Client: My nanobody covers a patch of an Actinomycetes ester cyclase made of largely hydrophobic helical surfaces, neighbouring strands, acidic loops and the C-terminal tail.

The target sequence is: MLATQIHQRQWKAVEKYDWEDMRSLYHPDYIYTDNTGTQFPETDTPVAVMRHLHTAFPDVRFSYQDFHSGKADTVSVVEVVCRGTHLGPLGDIPPTGRTVVSHACHVIEVRDRLIYRERDYFDTLSILRQIGAASGR

The starting nanobody is: EVQLVESGGGLVQPGGSLTLSCAASGFTDSNADMAWYRQAPGKKRELVAGVLRNGDTVYMDSVKGRFTISRDNAKNSVYLQMNSLRAEDTAVYYCAASFGPLFTKGYWGQGTLVTVSS

A model of the two together, with the target as the first chain:
């Protein structure tokens, strides 16, 4: 189970703040696609995102559903629930002290035993509402 | 190079209205999350309103119903319509753009002063 094993190792590295192990998982031709469809080819993007998350929510915890494989175990999907307290800056938004719960669907595609493509689906507006902003819809 | 230029600030009486404008340049297809922040004297900078890449908007609670953020991608511009202005709305207002996930890789302009006073 190649893709799901690499996916589990990725999230273990995130939980342990093991950024060197996390960096070792990415293919040189890697592309990250965020929740808006914007693509980022830099291989350090996923580490930067997770470090930023730990800065904004130093107590962050992750809960996972089962890792699901597809395409002859070249694709892995996990549903993740992230829970934390907004105790550090989120970009330029100063800490609010509010608890945040975010649901994400996280997808990787593996090539040559490395993460070749990554897609992240989460609701930015839900995060903003929980820290004290309100939707304009 | 990303540049953001705010305009439209000024002096206004309580209950009045202003429209802030932000002209953006240096990025293709306007696929950034855009926001207005403000900083009053002696206070931390705070998010006022945002318009996300997918068109969703967000407002801080104290301005919801009074302020409206909008985006014109053809003009590469973002606007903040401010109505029913109050003295506590007095601040320097900054336009910001974020290109990275979770508000990483942000840029912002020099600011425009809004003063609400009799």
């Amino acid at each position: 189970m190649l893709a799901t094993q690499i996916h589990q190792r990725q999230w273990k590295a995130v939980e342990k703040y093991d950024w060197e192990d996390m960096r070792s998982l990415y293919h040189p031709d890697y592309i990250y696609t965020d929740n808006t469809g914007t693509q980022f080819p830099e291989t350090d993007t996923p580490v930067a995102v997770m470090r930023h998350l730990h800065t904004a929510f130093p107590d962050v915890r992750f809960s996972y559903q089962d890792f699901h494989s597809g395409k002859a175990d070249t694709v892995s999907v996990v549903e993740v629930v992230c829970r934390g307290t907004h105790l550090g800056p989120l970009g330029d938004i100063p800490p609010t002290g509010r608890t945040v719960v975010s649901h994400a669907c996280h997808v990787i595609e593996v090539r040559d035993r490395l993460i070749y493509r990554e897609r992240d689906y989460f609701d930015t507006l839900s995060i903003l509402r929980q820290i004290g902003a309100a939707s304009g819809r | 190079e990303v540049q953001l230029v705010e305009s439209g600030g000024g002096l206004v009486q309580p209950g009045g209205s202003l429209t802030l404008s932000c002209a953006a340049s240096g990025f293709t297809d306007s696929n950034a999350d855009m926001a207005w922040y403000r900083q009053a004297p002696g206070k931390k900078r705070e998010l006022v309103a945002g318009v996300l890449r997918n068109g969703d908007t967000v407002y801080m609670d104290s301005v919801k119903g009074r302020f409206t953020i909008s985006r014109d991608n053809a003009k590469n511009s973002v606007y903040l319509q401010m109505n029913s202005l109050r003295a506590e709305d007095t601040a320097v207002y900054y336009c910001a753009a974020s290109f990275g996930p979770l508000f990483t890789k942000g840029y912002w302009g020099q600011g425009t002063l809004v003063t609400v006073s009799s």

How do they meet?

Consultant: All structures and binding effects here come from computational prediction, not measurement. Numbering is sequential along each chain, with no antibody scheme. The binder's CDR3 sets P101, L102 and F103 against target residues including Y32, F40, V49, F122 and L128. Its CDR2 lies along the target's L125 helix and tail. Binder R53 and K105 form salt bridges with target D34 and E42, respectively.

Client: Before I put P101Y on the order sheet, does it hurt binding?

Consultant: Yes, predicted binding suffers. Binder P101 nestles against target Y32, F40 and V49, whereas the tyrosine candidate cannot be placed reliably. The large ring may not fit, or the loop may need proline's rigidity.

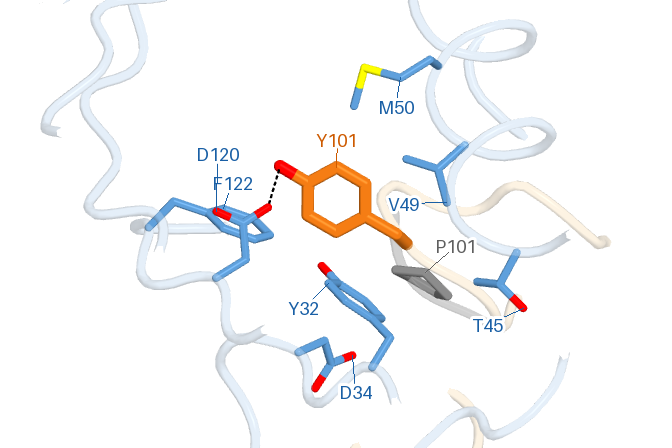
P101Y near target Y32, D34, T45, V49 and F122, with the old side chain gray, the new one orange and target residues blue. Only one of the repeated predictions is pictured each time, with dashes for its possible hydrogen bonds; the text follows the consensus of the predictions, so the two can differ.

Client: How does L52F compare with the parent sequence, meaning our best so far?

Consultant: It probably underperforms. Binder L52 rests on target T124, and with phenylalanine the model finds no dependable binding arrangement. A rigid aromatic ring may be too bulky against this helix.

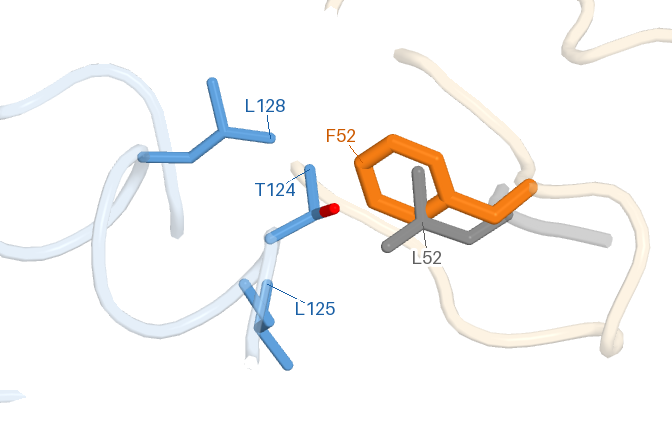
L52F beside target T124, L125 and L128.

Client: Quick sanity check on L102M: gain, loss, or wash?

Consultant: A predicted wash, so leucine stays. Methionine keeps the backbone hydrogen bond to target H52 and the contact with F122, and also reaches V49. A flexible hydrophobic chain of similar size seems to do the same job.

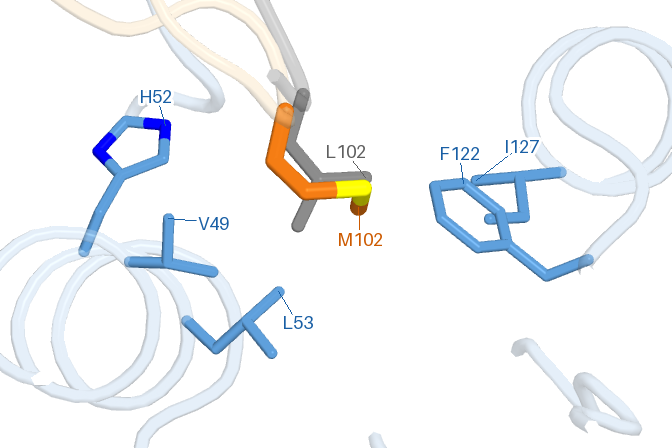
L102M among target V49, H52, L53, F122 and I127.

Client: Should R53L be considered a gain-of-binding mutation?

Consultant: No, it is predicted to lose binding. Binder R53 pairs with target D34 and leans on T36, while the leucine candidate has no trustworthy pose. Leucine cannot form that salt bridge, which likely explains the loss.

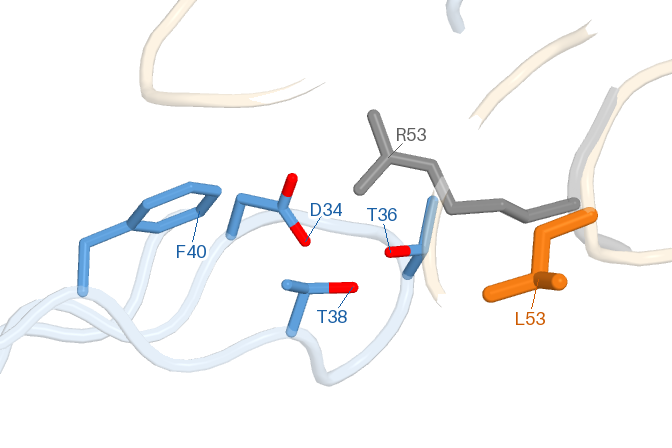
R53L laid onto the parent's pose, with target D34, T36, T38 and F40.

Client: Before I order G106N, does it hurt binding?

Consultant: No, it is predicted to help, and this candidate becomes the parent sequence. Glycine makes no consistent target contact, but asparagine lies against target D92 and hydrogen-bonds to it. Binder P101 also picks up target T45. A small polar side chain plausibly suits this acidic loop.

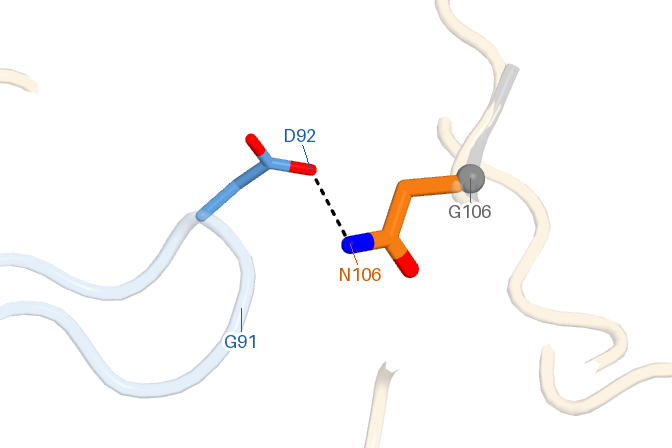
G106N beside target G91 and D92.

Client: Evaluate P101L against the new parent sequence.

Consultant: It is expected to underperform badly. Proline's contacts with target Y32, F40, T45 and V49 give way to an uncertain placement of the binder. Hydrophobic character alone is apparently not enough here.

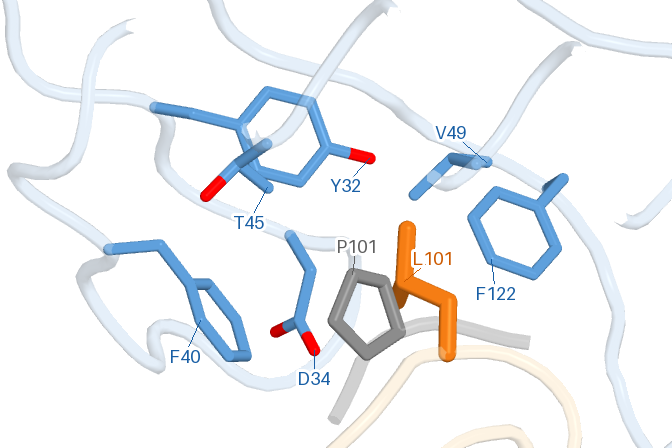
P101L among target Y32, D34, F40, T45, V49 and F122.

Client: And L52Y: gain, loss, or wash?

Consultant: A large predicted loss. Binder L52 sits against target T124 and L128 in this parent, and the tyrosine candidate has no reliable pose. Phenylalanine also fares poorly, suggesting too little room for an aromatic ring.

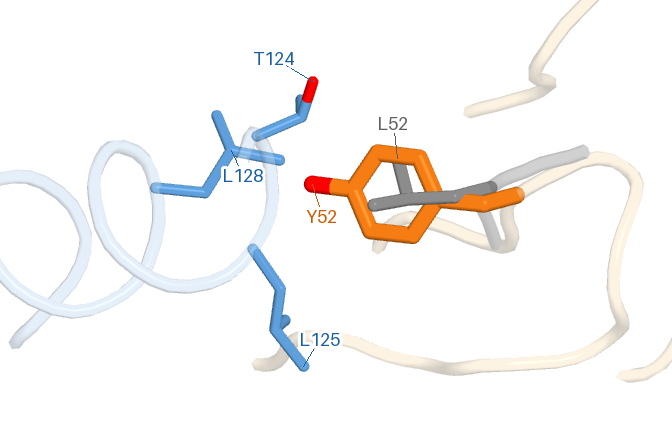
L52Y laid onto the parent's pose, with target T124, L125 and L128.

Client: Does L102V count as a gain of binding?

Consultant: No, modelled binding drops. The backbone hydrogen bond to target H52 survives, valine touches target F122, and binder V58 adds target A134, so the contacts don't explain it. Possibly a short, beta-branched side chain suits this site less than leucine or methionine.

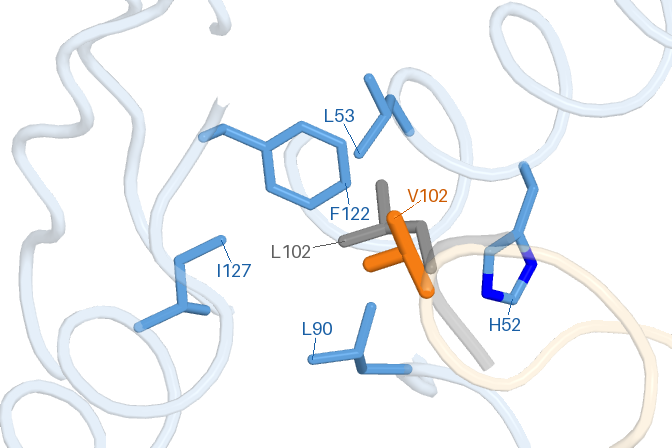
L102V among target H52, L53, L90, F122 and I127.

Client: If I order P101R, should I expect binding to suffer?

Consultant: Yes, predicted binding suffers severely. Where proline fits against target Y32, F40, T45 and V49, arginine yields no convincing complex. A long, charged chain is probably a poor match for that mostly nonpolar site.

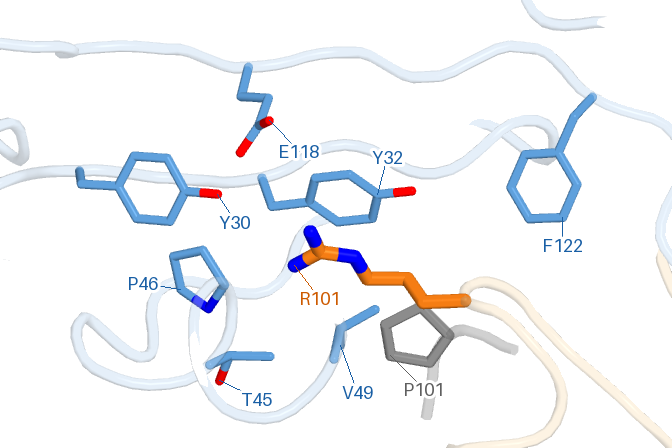
P101R near target Y30, Y32, T45, P46, V49, E118 and F122.

Client: How does F99L measure up to the parent sequence?

Consultant: It probably outperforms it, and F99L is carried forward with G106N. Both side chains only graze target F40. Binder L102 gains contact with target V49, while binder N106 loses its hydrogen bond to target D92. These contacts offer no clear explanation, though the smaller residue may let CDR3 settle differently.

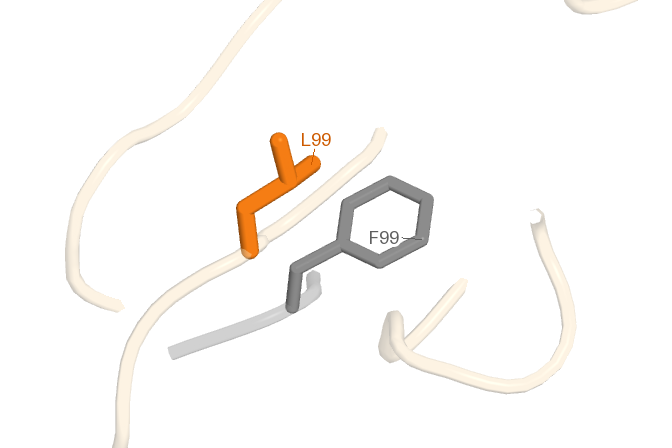
F99L, with no target residue close enough to be drawn.

Client: Quick check on G100Y: gain, loss, or wash?

Consultant: A heavy computed loss. Glycine just brushes target F40, whereas tyrosine presses on F40 and T45. Binder T104 gains target A48, and binder N106 regains its hydrogen bond. However, binder P101, L102 and F103 lose target T45, V49 and T124, respectively. The ring seems to make its contacts at its neighbours' expense.

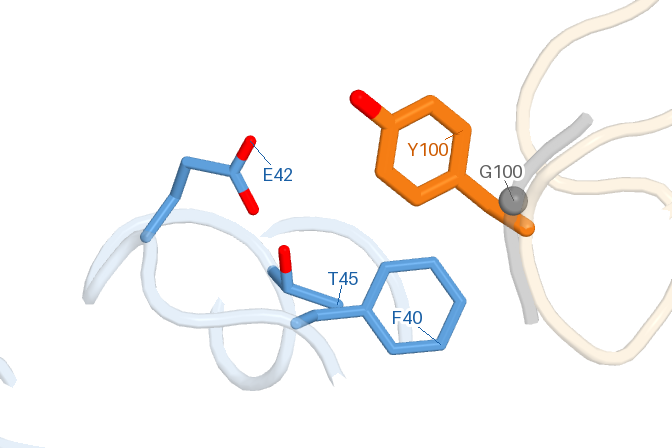
G100Y beside target F40, E42 and T45.

Client: Is D56L a gain-of-binding mutation?

Consultant: No, it is expected to lose binding. Aspartate and leucine both lie against target L125, so the contacts leave this unexplained. The position may prefer a polar residue despite its hydrophobic neighbour.

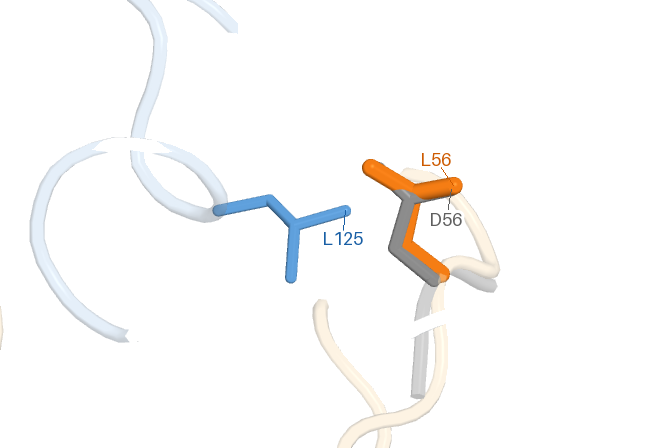
D56L beside target L125.

Client: Before P101V goes on the order sheet, does it hurt?

Consultant: Yes, predicted binding weakens. Valine keeps target Y32, F40 and V49 but loses T45. Binder N106 recovers its hydrogen bond, while binder Y37 and L102 lose contact with target D92 and V49, respectively. Even a compact replacement falls short, which suggests that proline's shape or backbone constraint matters.

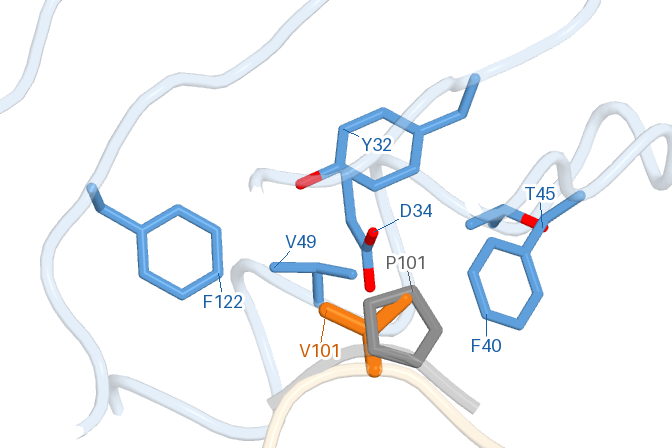
P101V among target Y32, D34, F40, T45, V49 and F122.

Client: Evaluate R53L on the current parent sequence.

Consultant: It is predicted to underperform by a wide margin. Arginine again pairs with target D34 and touches T36, and leucine again leaves the pose unresolved. The CDR3 mutations do not appear to make that charge pair dispensable.

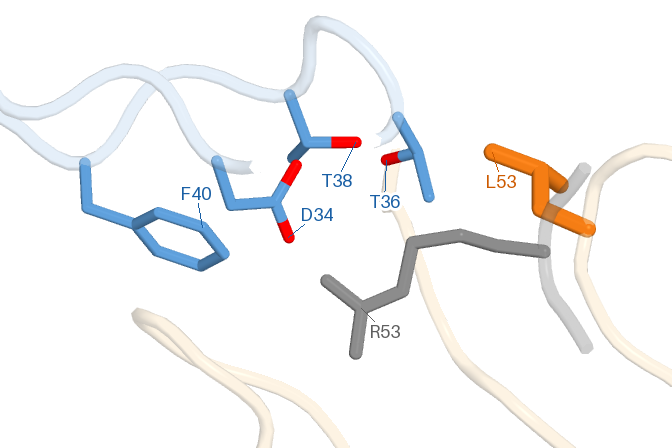
R53L overlaid on the current parent's pose, with target D34, T36, T38 and F40.

Client: T57S: gain, loss, or wash?

Consultant: A computed wash, so threonine stays. In this parent it only skims target L125, while serine makes a backbone hydrogen bond with target G136. Threonine makes that same bond in the starting design, so its extra methyl group probably matters little.

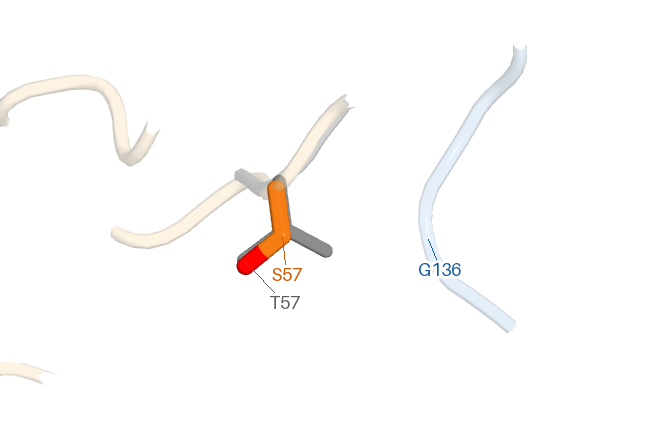
T57S beside target G136.

Client: Should V58Y be considered a gain-of-binding mutation?

Consultant: Yes, it gains predicted binding and joins the parent sequence. Valine contacts target L125 and L128, whereas tyrosine covers L128 and A133. Binder M60 also meets target G132 and A133, although binder L102 loses target V49. The larger ring plausibly fills the space where the helix gives way to the tail.

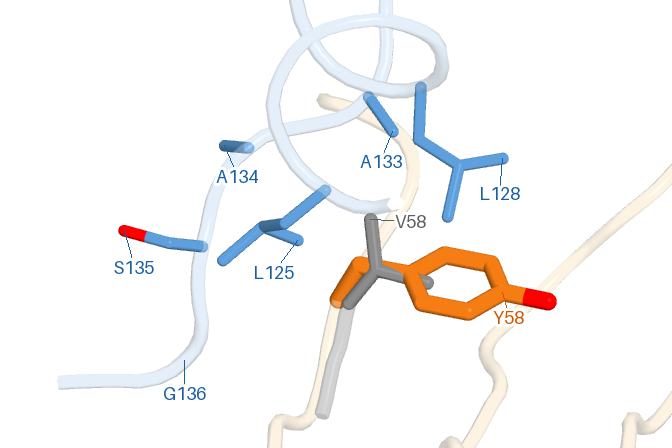
V58Y near target L125, L128, A133, A134, S135 and G136.

Client: Before I order Y58T, does it hurt binding?

Consultant: Yes, modelled binding falls sharply. Tyrosine's packing against target L128 and A133 dwindles to glancing contacts. Binder T57 and Y59 lose their backbone hydrogen bonds to target G136 and A134, and Y59 no longer rests on G136. Threonine is about valine's size but more polar, so hydrophobic bulk here may help hold the tail against CDR2.

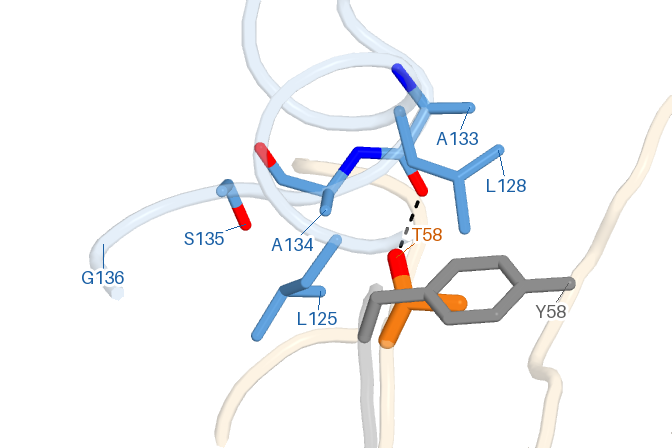
Y58T near target L125, L128, A133, A134, S135 and G136.

Client: How does D56E compare with the parent sequence?

Consultant: It probably matches it, so aspartate stays. Glutamate keeps the contact with target L125 and approaches the similarly charged target D123 without an evident net cost.

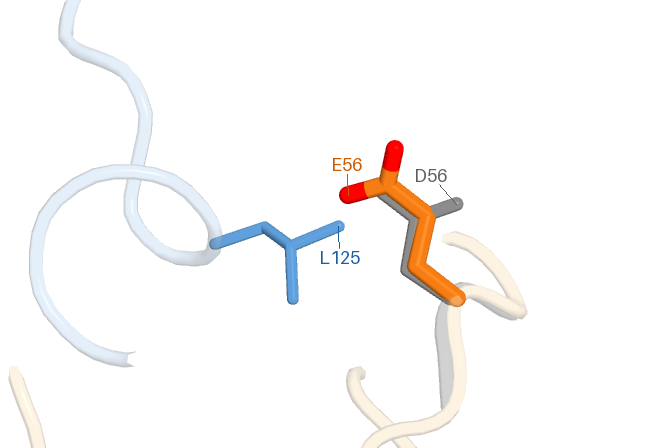
D56E beside target L125.

Client: Which candidate comes out best overall?

Consultant: The one carrying V58Y, F99L and G106N. It is predicted to bind far better than the start, with a confidently modelled interface.

Its sequence is: EVQLVESGGGLVQPGGSLTLSCAASGFTDSNADMAWYRQAPGKKRELVAGVLRNGDTYYMDSVKGRFTISRDNAKNSVYLQMNSLRAEDTAVYYCAASLGPLFTKNYWGQGTLVTVSS

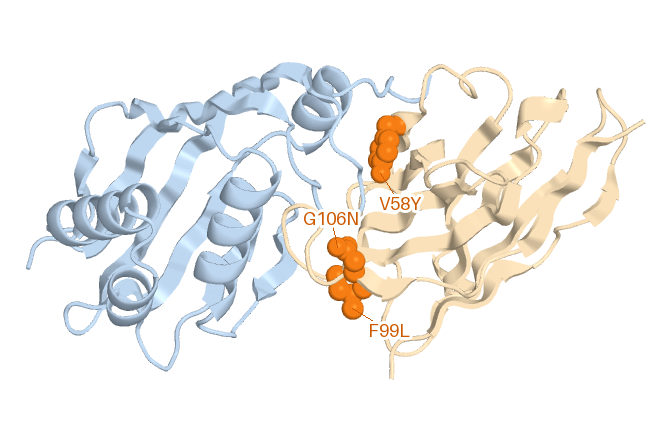
The whole final complex, with the target pale blue, the binder pale orange and side chains that differ from the start as orange spheres.

Client: So what does this target want from a binder?

Consultant: In the binder's CDR3, the predictions favor proline at 101 against target Y32, F40 and V49, with glycine before it and leucine or methionine after it. They prefer leucine to phenylalanine at 99, and asparagine to glycine at 106, beside target D92. Binder F103 and K105 supply hydrophobic packing and a salt bridge, though no candidate tests them.

In CDR2, they favor leucine at 52 against the target helix, arginine at 53 for target D34, and tyrosine at 58 over target L128 and A133, next to the backbone pairing with the tail. Either acidic residue serves at binder position 56, and threonine or serine at 57.

On the binder, the predictions argue against replacing P101, against aromatic rings at 52 or tyrosine at 100, and against leucine at 53 or 56, valine at 102 and threonine at 58. Added bulk looks useful only where the neighbouring contacts largely survive it.